Side-chain replacements in a minibinder for dynein light chain Tctex-type 1

The target was dynein light chain Tctex-type 1 from Ochrophyta.

Target sequence: MDFVETGEEFLLEDVDTTIKSAIGSVLNDAVFNASKVNDWSNNIISSGLKGLQSLNRPFKYVLTVIIMQKNGAGLTTAVSTFWDATKDGLCKVTWENASMHCIVTVYGVSLNLDSPSETD

Starting binder sequence: SINGYEIRLVSQEQFADNIYEFIYLAVHEESGERIPFIAIFIFENGRWLIEYSVSYEDEDTFGREDINATDLTPEELREIAEEVFREAIAEILN

In silico complex, binder last:
């Protein structure tokens, strides 16, 4: 994530830590079970949003969750098109235990619209 | 644009052969207010599913739906994500 030149920061480290805690509280050392993926995902989203709101930063957050079974195959990622807003933030949080990977994407929209600073 | 918002693709990513993610932002042309949207498509059990999240004012909306389609290209998935977002904006702002 590129540097943001505003009076407010997205606080990537705090977001990462908060989300990893939320994932851990739901998945812990559970073994992958396809029938539980929906419930786990919903619980991670709910817990993650609650934790992010507790940071008390001027952001609105959206989250998505992917839970994948470890089966020896590597993850494949394609290059993204990226639009960089000077005040917004994006964090991709990865987590794993013995049997699964979890990837959470967090996008934060800054609520501080009255601080133009130097861009534009 | 829709209801004064310009829809912009922020990112797209393929996590696996069967998993795509799109992030959109709607930016109001006059106020600069921004509405974020994430959509993930997952192909499983012979059809595509979409999961999406949108946040507006004090509300967060999470949806998960079957698309009932089997042969979609990444461009078609992106078009569906954008259409879902446009519909969500129209509903929220009605």
């Amino acid at each position: 994530m590129d540097f943001v030149e505003t009076g407010e920061e997205f606080l990537l480290e705090d977001v990462d830590t908060t989300i990893k805690s939320a994932i851990g509280s739901v998945l812990n050392d559970a073994v992958f079970n396809a029938s539980k993926v929906n419930d786990w995902s919903n619980n991670i989203i709910s817990s993650g949003l609650k934790g992010l709101q507790s940071l008390n930063r001027p952001f609105k957050y959206v989250l998505t969750v992917i839970i994948m079974q470890k089966n020896g195959a590597g993850l494949t990622t394609a290059v993204s098109t990226f639009w960089d807003a000077t005040k917004d933030g994006l964090c991709k949080v990865t987590w794993e235990n013995a049997s699964m990977h979890c990837i959470v994407t967090v996008y934060g929209v800054s609520l501080n619209l009255d601080s133009p600073s130097e861009t534009d | 644009s829709i209801n004064g918002y310009e829809i912009r693709l922020v990112s797209q990513e393929q996590f696996a052969d069967n998993i795509y993610e799109f992030i959109y932002l709607a930016v109001h042309e006059e106020s600069g207010e921004r509405i974020p949207f994430i959509a993930i498509f997952i192909f499983e059990n012979g059809r595509w599913l979409i999961e999406y999240s949108v946040s507006y004012e004090d509300e967060d909306t999470f949806g998960r739906e079957d698309i009932n389609a089997t042969d979609l290209t990444p461009e078609e998935l992106r078009e569906i994500a954008e259409e879902v977002f446009r519909e969500a904006i129209a509903e929220i702002l009605n």

Every structure, and every gain, loss or neutral effect described here, was computed rather than measured.

Step 1. The binder received Gly32Phe in strand 3 and Asp58Glu in a loop, and the prediction was simple: binding stayed about the same. Phe32 reached target Pro116, while Glu58 lost a marginal contact with target Lys60. The starting sequence remained the working design.

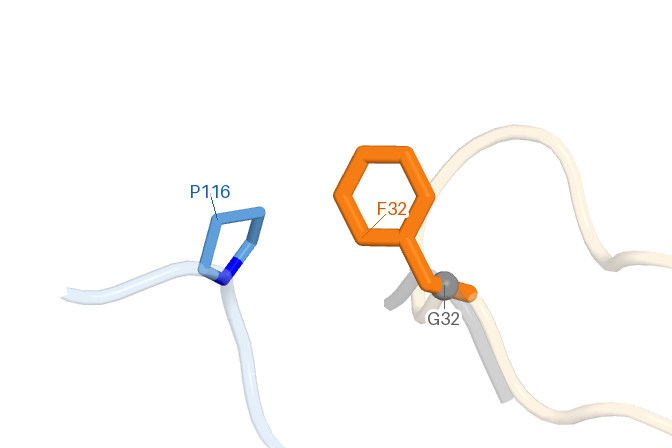
Gly32Phe beside target Pro116, with the old side chain gray, the new one orange and target residues blue. These views use one predicted model apiece and draw its polar contacts as dashes; only those that persist from model to model count as bonds in the text.

Step 2. Benchmarked against the working design, Ser11Asn with Glu13Arg, both in strand 1, ranked about equally for predicted binding. Both new residues lay against target Leu90, but Arg13 put a positive charge near target Lys92, whose salt bridges to binder Glu13 and Glu21 disappeared. The new packing may have compensated. Neither replacement was kept.

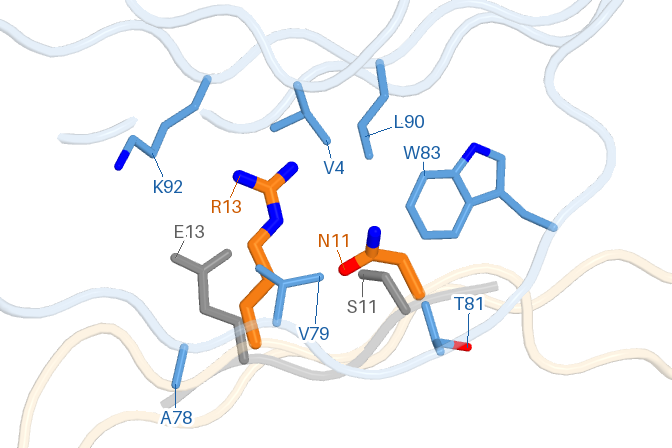
Ser11Asn and Glu13Arg near target Thr81, Leu90 and Lys92.

Step 3. Following Arg34Tyr in strand 3 and Ser53Tyr in strand 4, the binder was predicted to bind more weakly. Arg34 had formed a salt bridge with target Asp88 and a hydrogen bond to the target's Ser110 backbone; Ser53 had grazed target residues 62 to 64. Lost charge or added bulk could have been responsible, but the variant had no reliable pose to inspect and was discarded.

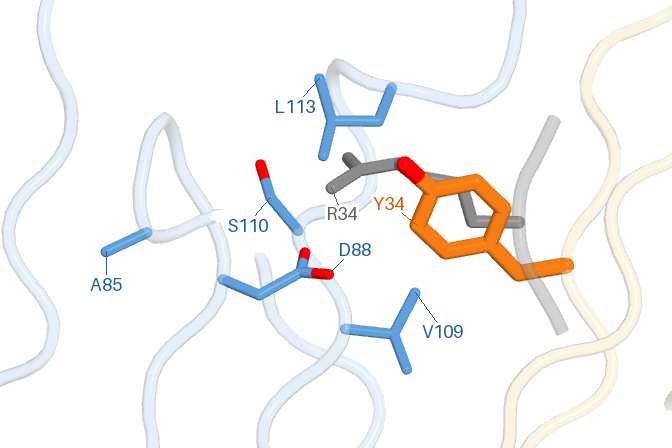
Arg34Tyr with target Asp88, Val109 and Ser110.

Step 4. Given Phe15Trp in strand 1 and Ser55Asn in strand 4, one would have expected binding about as tight as before. Trp15 preserved the packing against target Ile66 and Ile103 and added Lys92, suggesting room for a larger ring. Asn55, replacing a loosely engaged serine, hydrogen-bonded to the target's Tyr61 backbone. The working design stood.

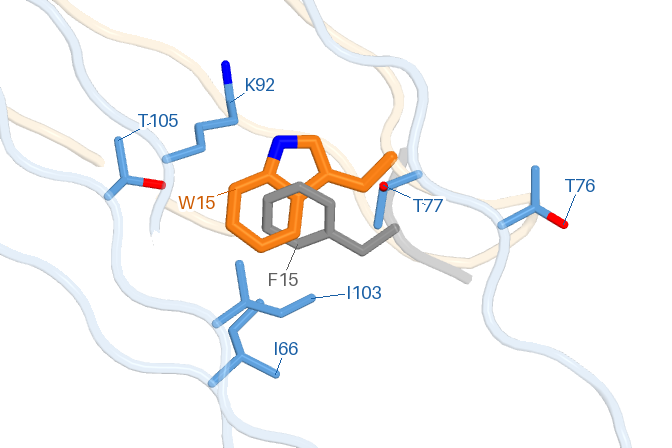
Phe15Trp among target Ile66, Lys92 and Ile103.

Step 5. What Pro36Lys in strand 3 and Glu59Leu in strand 5 produced was much weaker predicted binding. Pro36 had rested on target Val62, Tyr107 and Val109, whereas Glu59 had no lasting contact. No dependable pose emerged, but a charge on that hydrophobic patch was the likelier cause. The pair was dropped.

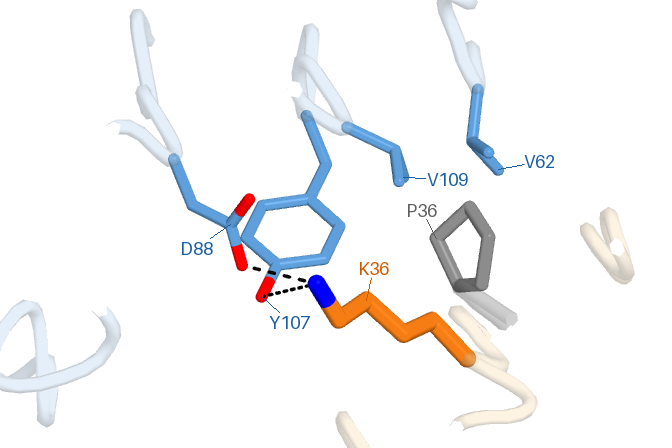
Pro36Lys with target Val62, Tyr107 and Val109.

Step 6. For Ser55Leu in strand 4 with Asp60Met in strand 5, the prediction was tighter binding. Both original polar residues had only skimmed the target. Leu55 now packed against target Lys60 and Val62, and Met60 also met Val62, so the pair plausibly helped by covering nonpolar surface. This became the working design.

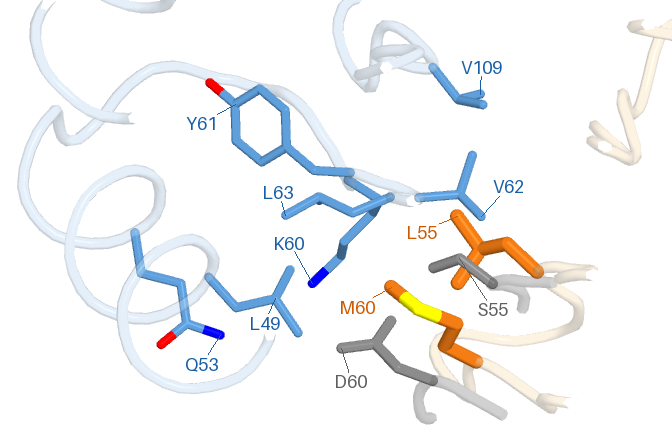
Ser55Leu and Asp60Met around target Lys60 and Val62.

Step 7. Set against the new working design, Gln14Phe with Phe15Leu, both in strand 1, ranked about level in predicted binding. The smaller Leu15 gave up firm packing on target Ile66 and Ile103. Position 14 gained a backbone hydrogen bond to target Ala78, and binder Gln12 one to target Ser80, perhaps offsetting the loss. Neither replacement was retained.

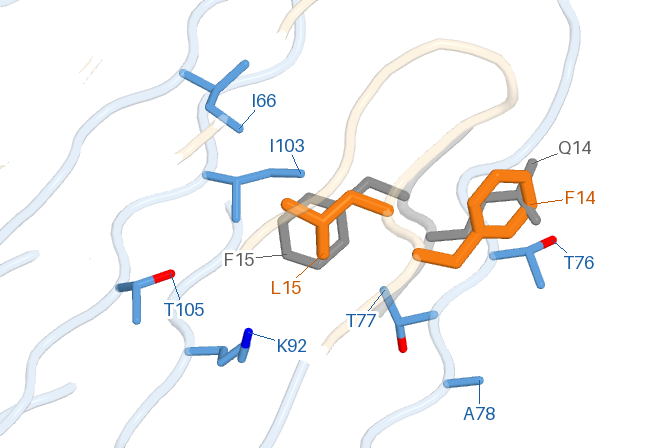
Gln14Phe and Phe15Leu near target Ile66, Ala78 and Ile103.

Step 8. After Phe15Leu was paired with the loop replacement Asp58Asn, the binder was predicted to bind about as strongly as before. Leu15 traded target Ile66 and Ile103 for Lys92, and neutral Asn58 lost the salt bridge to target Lys60. Neither the ring nor that charge appeared essential. The working design was unchanged.

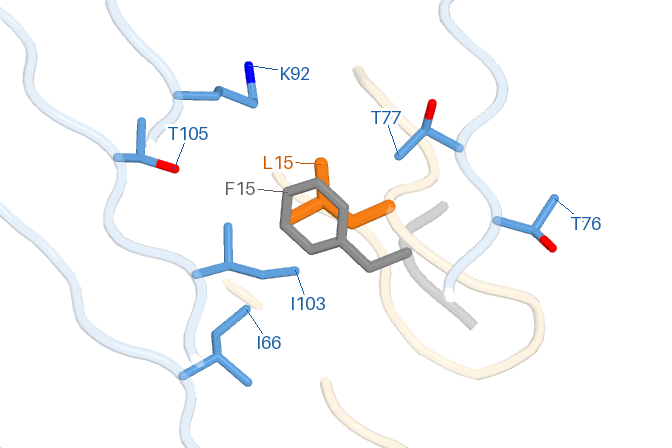
Phe15Leu with target Ile66, Lys92 and Ile103.

Step 9. With Ile19Ser and Leu25Phe in strand 2, weaker binding was expected. Small, polar Ser19 no longer covered target Ile66 and Met68, while Phe25 kept target Tyr107 and added Trp83. The hydrophobic contact lost at position 19 may have outweighed that gain. Both were set aside.

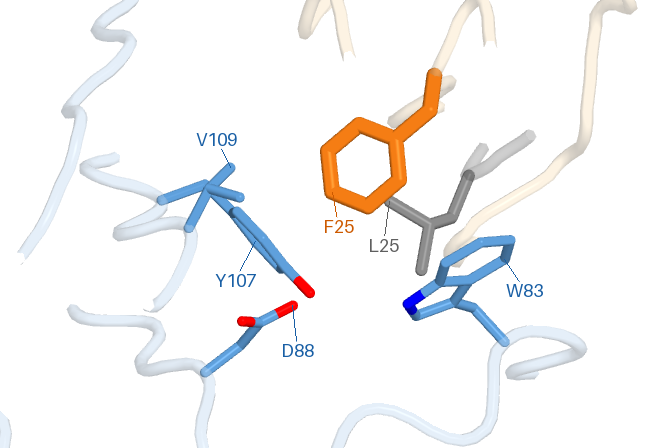
Leu25Phe beside target Trp83 and Tyr107.

Step 10. Asp58Phe in the loop and Met60Tyr in strand 5 left predicted binding essentially unaltered. Phe58 forfeited the salt bridge to target Lys60. Tyr60 extended the packing from target Val62 to Ile45 and Leu49 and hydrogen-bonded to the target's Leu63 backbone. These effects may have cancelled, and neither replacement was adopted.

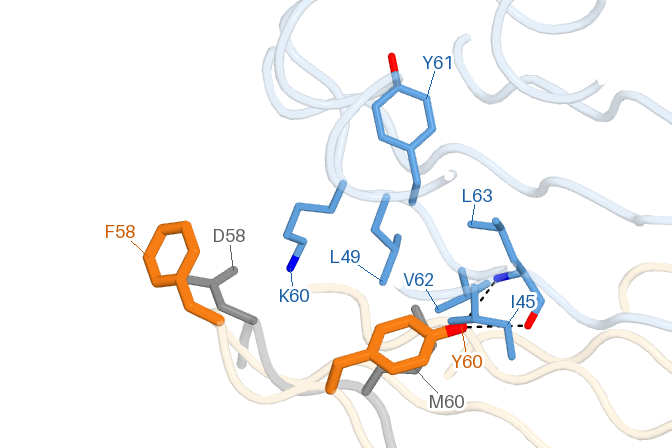
Asp58Phe and Met60Tyr near target Ile45, Leu49, Lys60 and Val62.

Step 11. The verdict on Glu51Gln in strand 4 with Glu57Gly in the loop was better predicted binding. Glu51 had only brushed target Val65, but Gln51 hydrogen-bonded to its backbone; an amide can donate a hydrogen bond where a carboxylate cannot. Position 57, previously disengaged, made a backbone hydrogen bond to target Lys60, perhaps through glycine's flexibility. The pose also shifted, further obscuring each replacement's share. Both entered the working design.

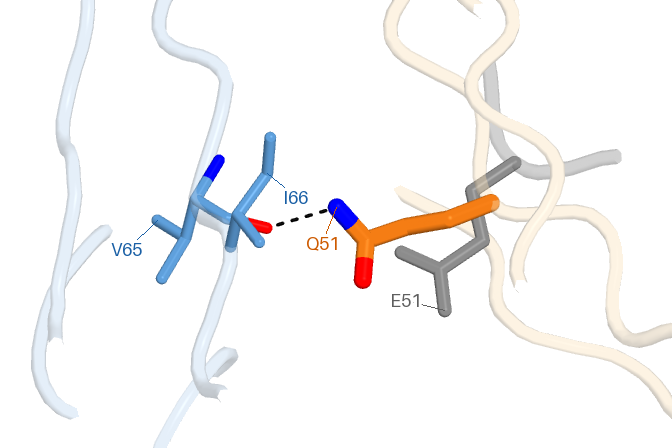
Glu51Gln beside target Val65 and Ile66.

Step 12. Compared with that design, Ile19Phe with Leu25Ile, both in strand 2, ranked lower for predicted binding. Phe19 still met target Ile66 and Met68, and position 25 regained target Tyr107. However, the pose moved, and binder Ile38, Leu55 and Met60 each lost a packing contact. The local contacts did not explain the decline, and the pair was rejected.

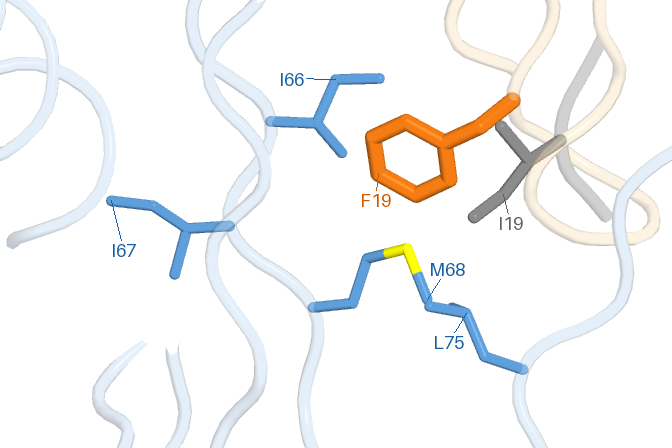
Ile19Phe with target Ile66 and Met68.

Step 13. Following Ile19Tyr in strand 2 and Leu55Phe in strand 4, modelled binding was weaker. Tyr19 retained target Ile66 and Met68, but Phe55 left target Val62 and Val109 for Lys60. In the shifted pose, binder Gly57 and Asp58 lost their bonds to that lysine. Either ring may have been too bulky, and neither was kept.

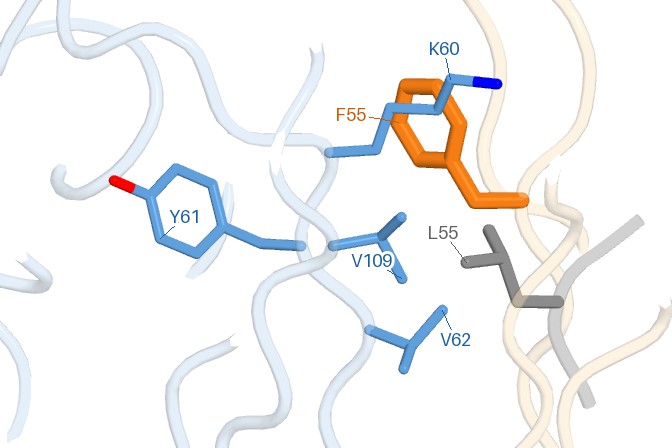
Leu55Phe near target Lys60, Val62 and Val109.

Step 14. From Pro36Asp with Ile38Arg, both in strand 3, one would have expected far weaker binding. Pro36 had lain loosely over target Val62 and Val109, and Ile38 had packed on target Val62, Thr64 and Tyr107. No trustworthy pose resulted. As in step 5, charge on this largely nonpolar face was the probable difficulty. The working design stood.

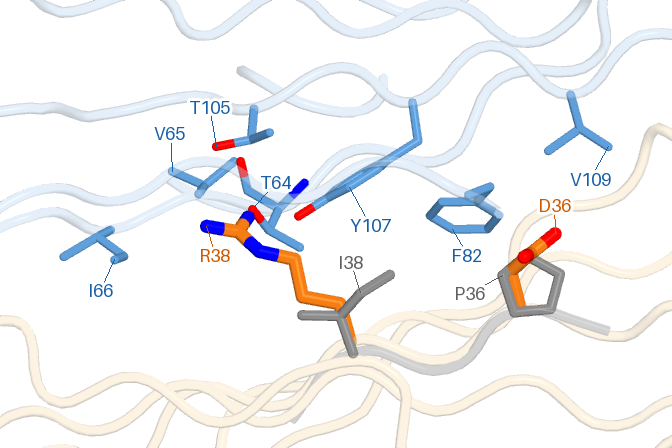
Ile38Arg and Pro36Asp, laid onto the earlier design's pose, with target Thr64, Tyr107 and Val109.

Step 15. What Ile40Asn in strand 3 and Leu49Glu in strand 4 yielded was tighter predicted binding. Asn40 kept the contact with target Ile66 and replaced packing on target Thr64 with a hydrogen bond, a natural match for a hydroxyl group. Binder position 49 had no steady contact before or after. The pose shifted, restoring the salt bridge from binder Glu13 to target Lys92. The new hydrogen bond was a plausible but unproven cause, and both replacements were carried forward.

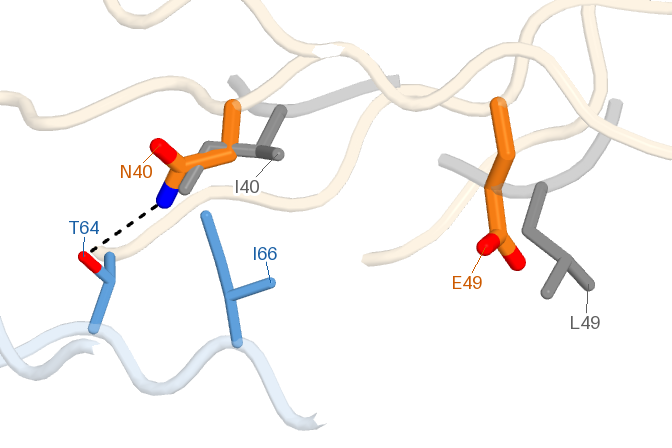
Ile40Asn and Leu49Glu, with target Thr64 and Ile66.

Step 16. For Arg47Glu with Ser53Ala, both in strand 4, the prediction was much poorer binding. Position 47 stayed clear of the target. Ser53 had hydrogen-bonded to the target's Leu63 backbone, and alanine, lacking a hydroxyl, lost that contact. The pair was discarded.

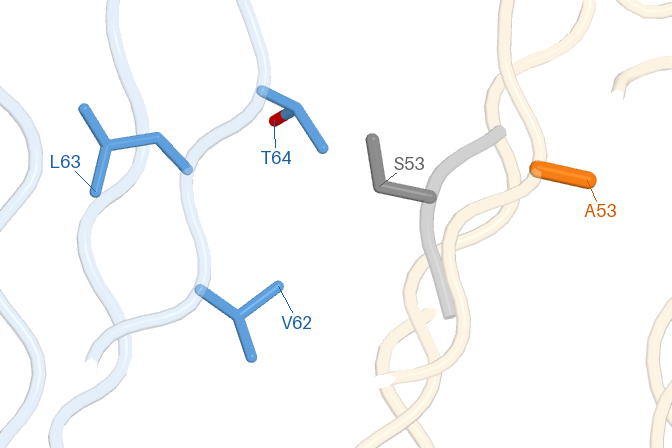
Ser53Ala beside target Val62, Leu63 and Thr64.

Step 17. Against the same working design, Val27Thr in strand 2 with Ser53Ala ranked far lower for predicted binding. Position 27 made no lasting contact either way, and the bond to target Leu63 vanished again. Two large losses with different, noncontacting partners pointed to the serine hydroxyl, although Ser53Ala was never tried alone. Neither replacement was kept.

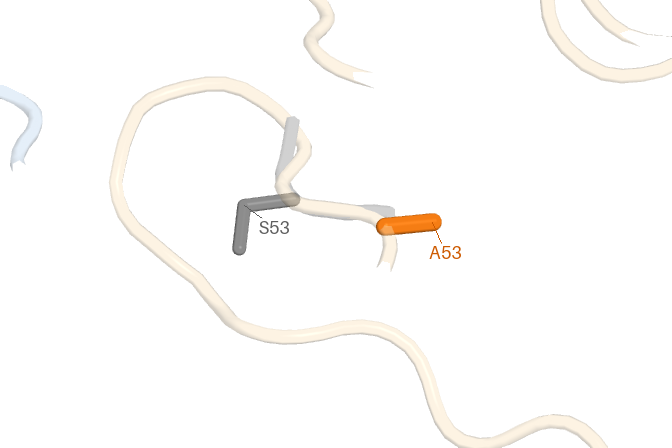
Ser53Ala, with the old binder laid onto the new pose and no target residue close enough to be drawn.

The best design came from step 15 and carried Ile40Asn, Leu49Glu, Glu51Gln, Ser55Leu, Glu57Gly and Asp60Met. It was predicted to bind far better than the starting binder, with a confidently modelled interface.

Final binder sequence: SINGYEIRLVSQEQFADNIYEFIYLAVHEESGERIPFIANFIFENGRWEIQYSVLYGDEMTFGREDINATDLTPEELREIAEEVFREAIAEILN

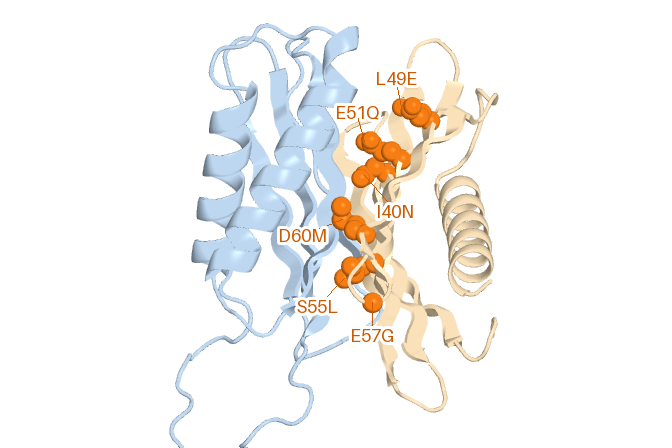
The final complex, with the target pale blue, the binder pale orange and side chains that differ from the start as orange spheres.

The predictions favored a binder that covered the target's hydrophobic strand surface and hydrogen-bonded along its edges. Binder Pro36, Ile38, Leu55 and Met60 supplied nonpolar cover around target Val62, and Ile19 covered target Ile66 and Met68. Small polar Ser53 and the amides Gln51 and Asn40 bonded to the target's Leu63 backbone, Val65 backbone and Thr64, respectively, with Gly57 bonding to target Lys60. Binder strand 1 paired with the target backbone and tolerated varied side chains, while binder Arg34 complemented target Asp88.

The predictions argued most strongly against charge at binder positions 36 and 38 and loss of the Ser53 hydroxyl. Variants with serine or an aromatic ring at 19, phenylalanine at 55, or tyrosines at 34 and 53 also fared worse. Because replacements always came in pairs, these preferences for individual positions remained inferences.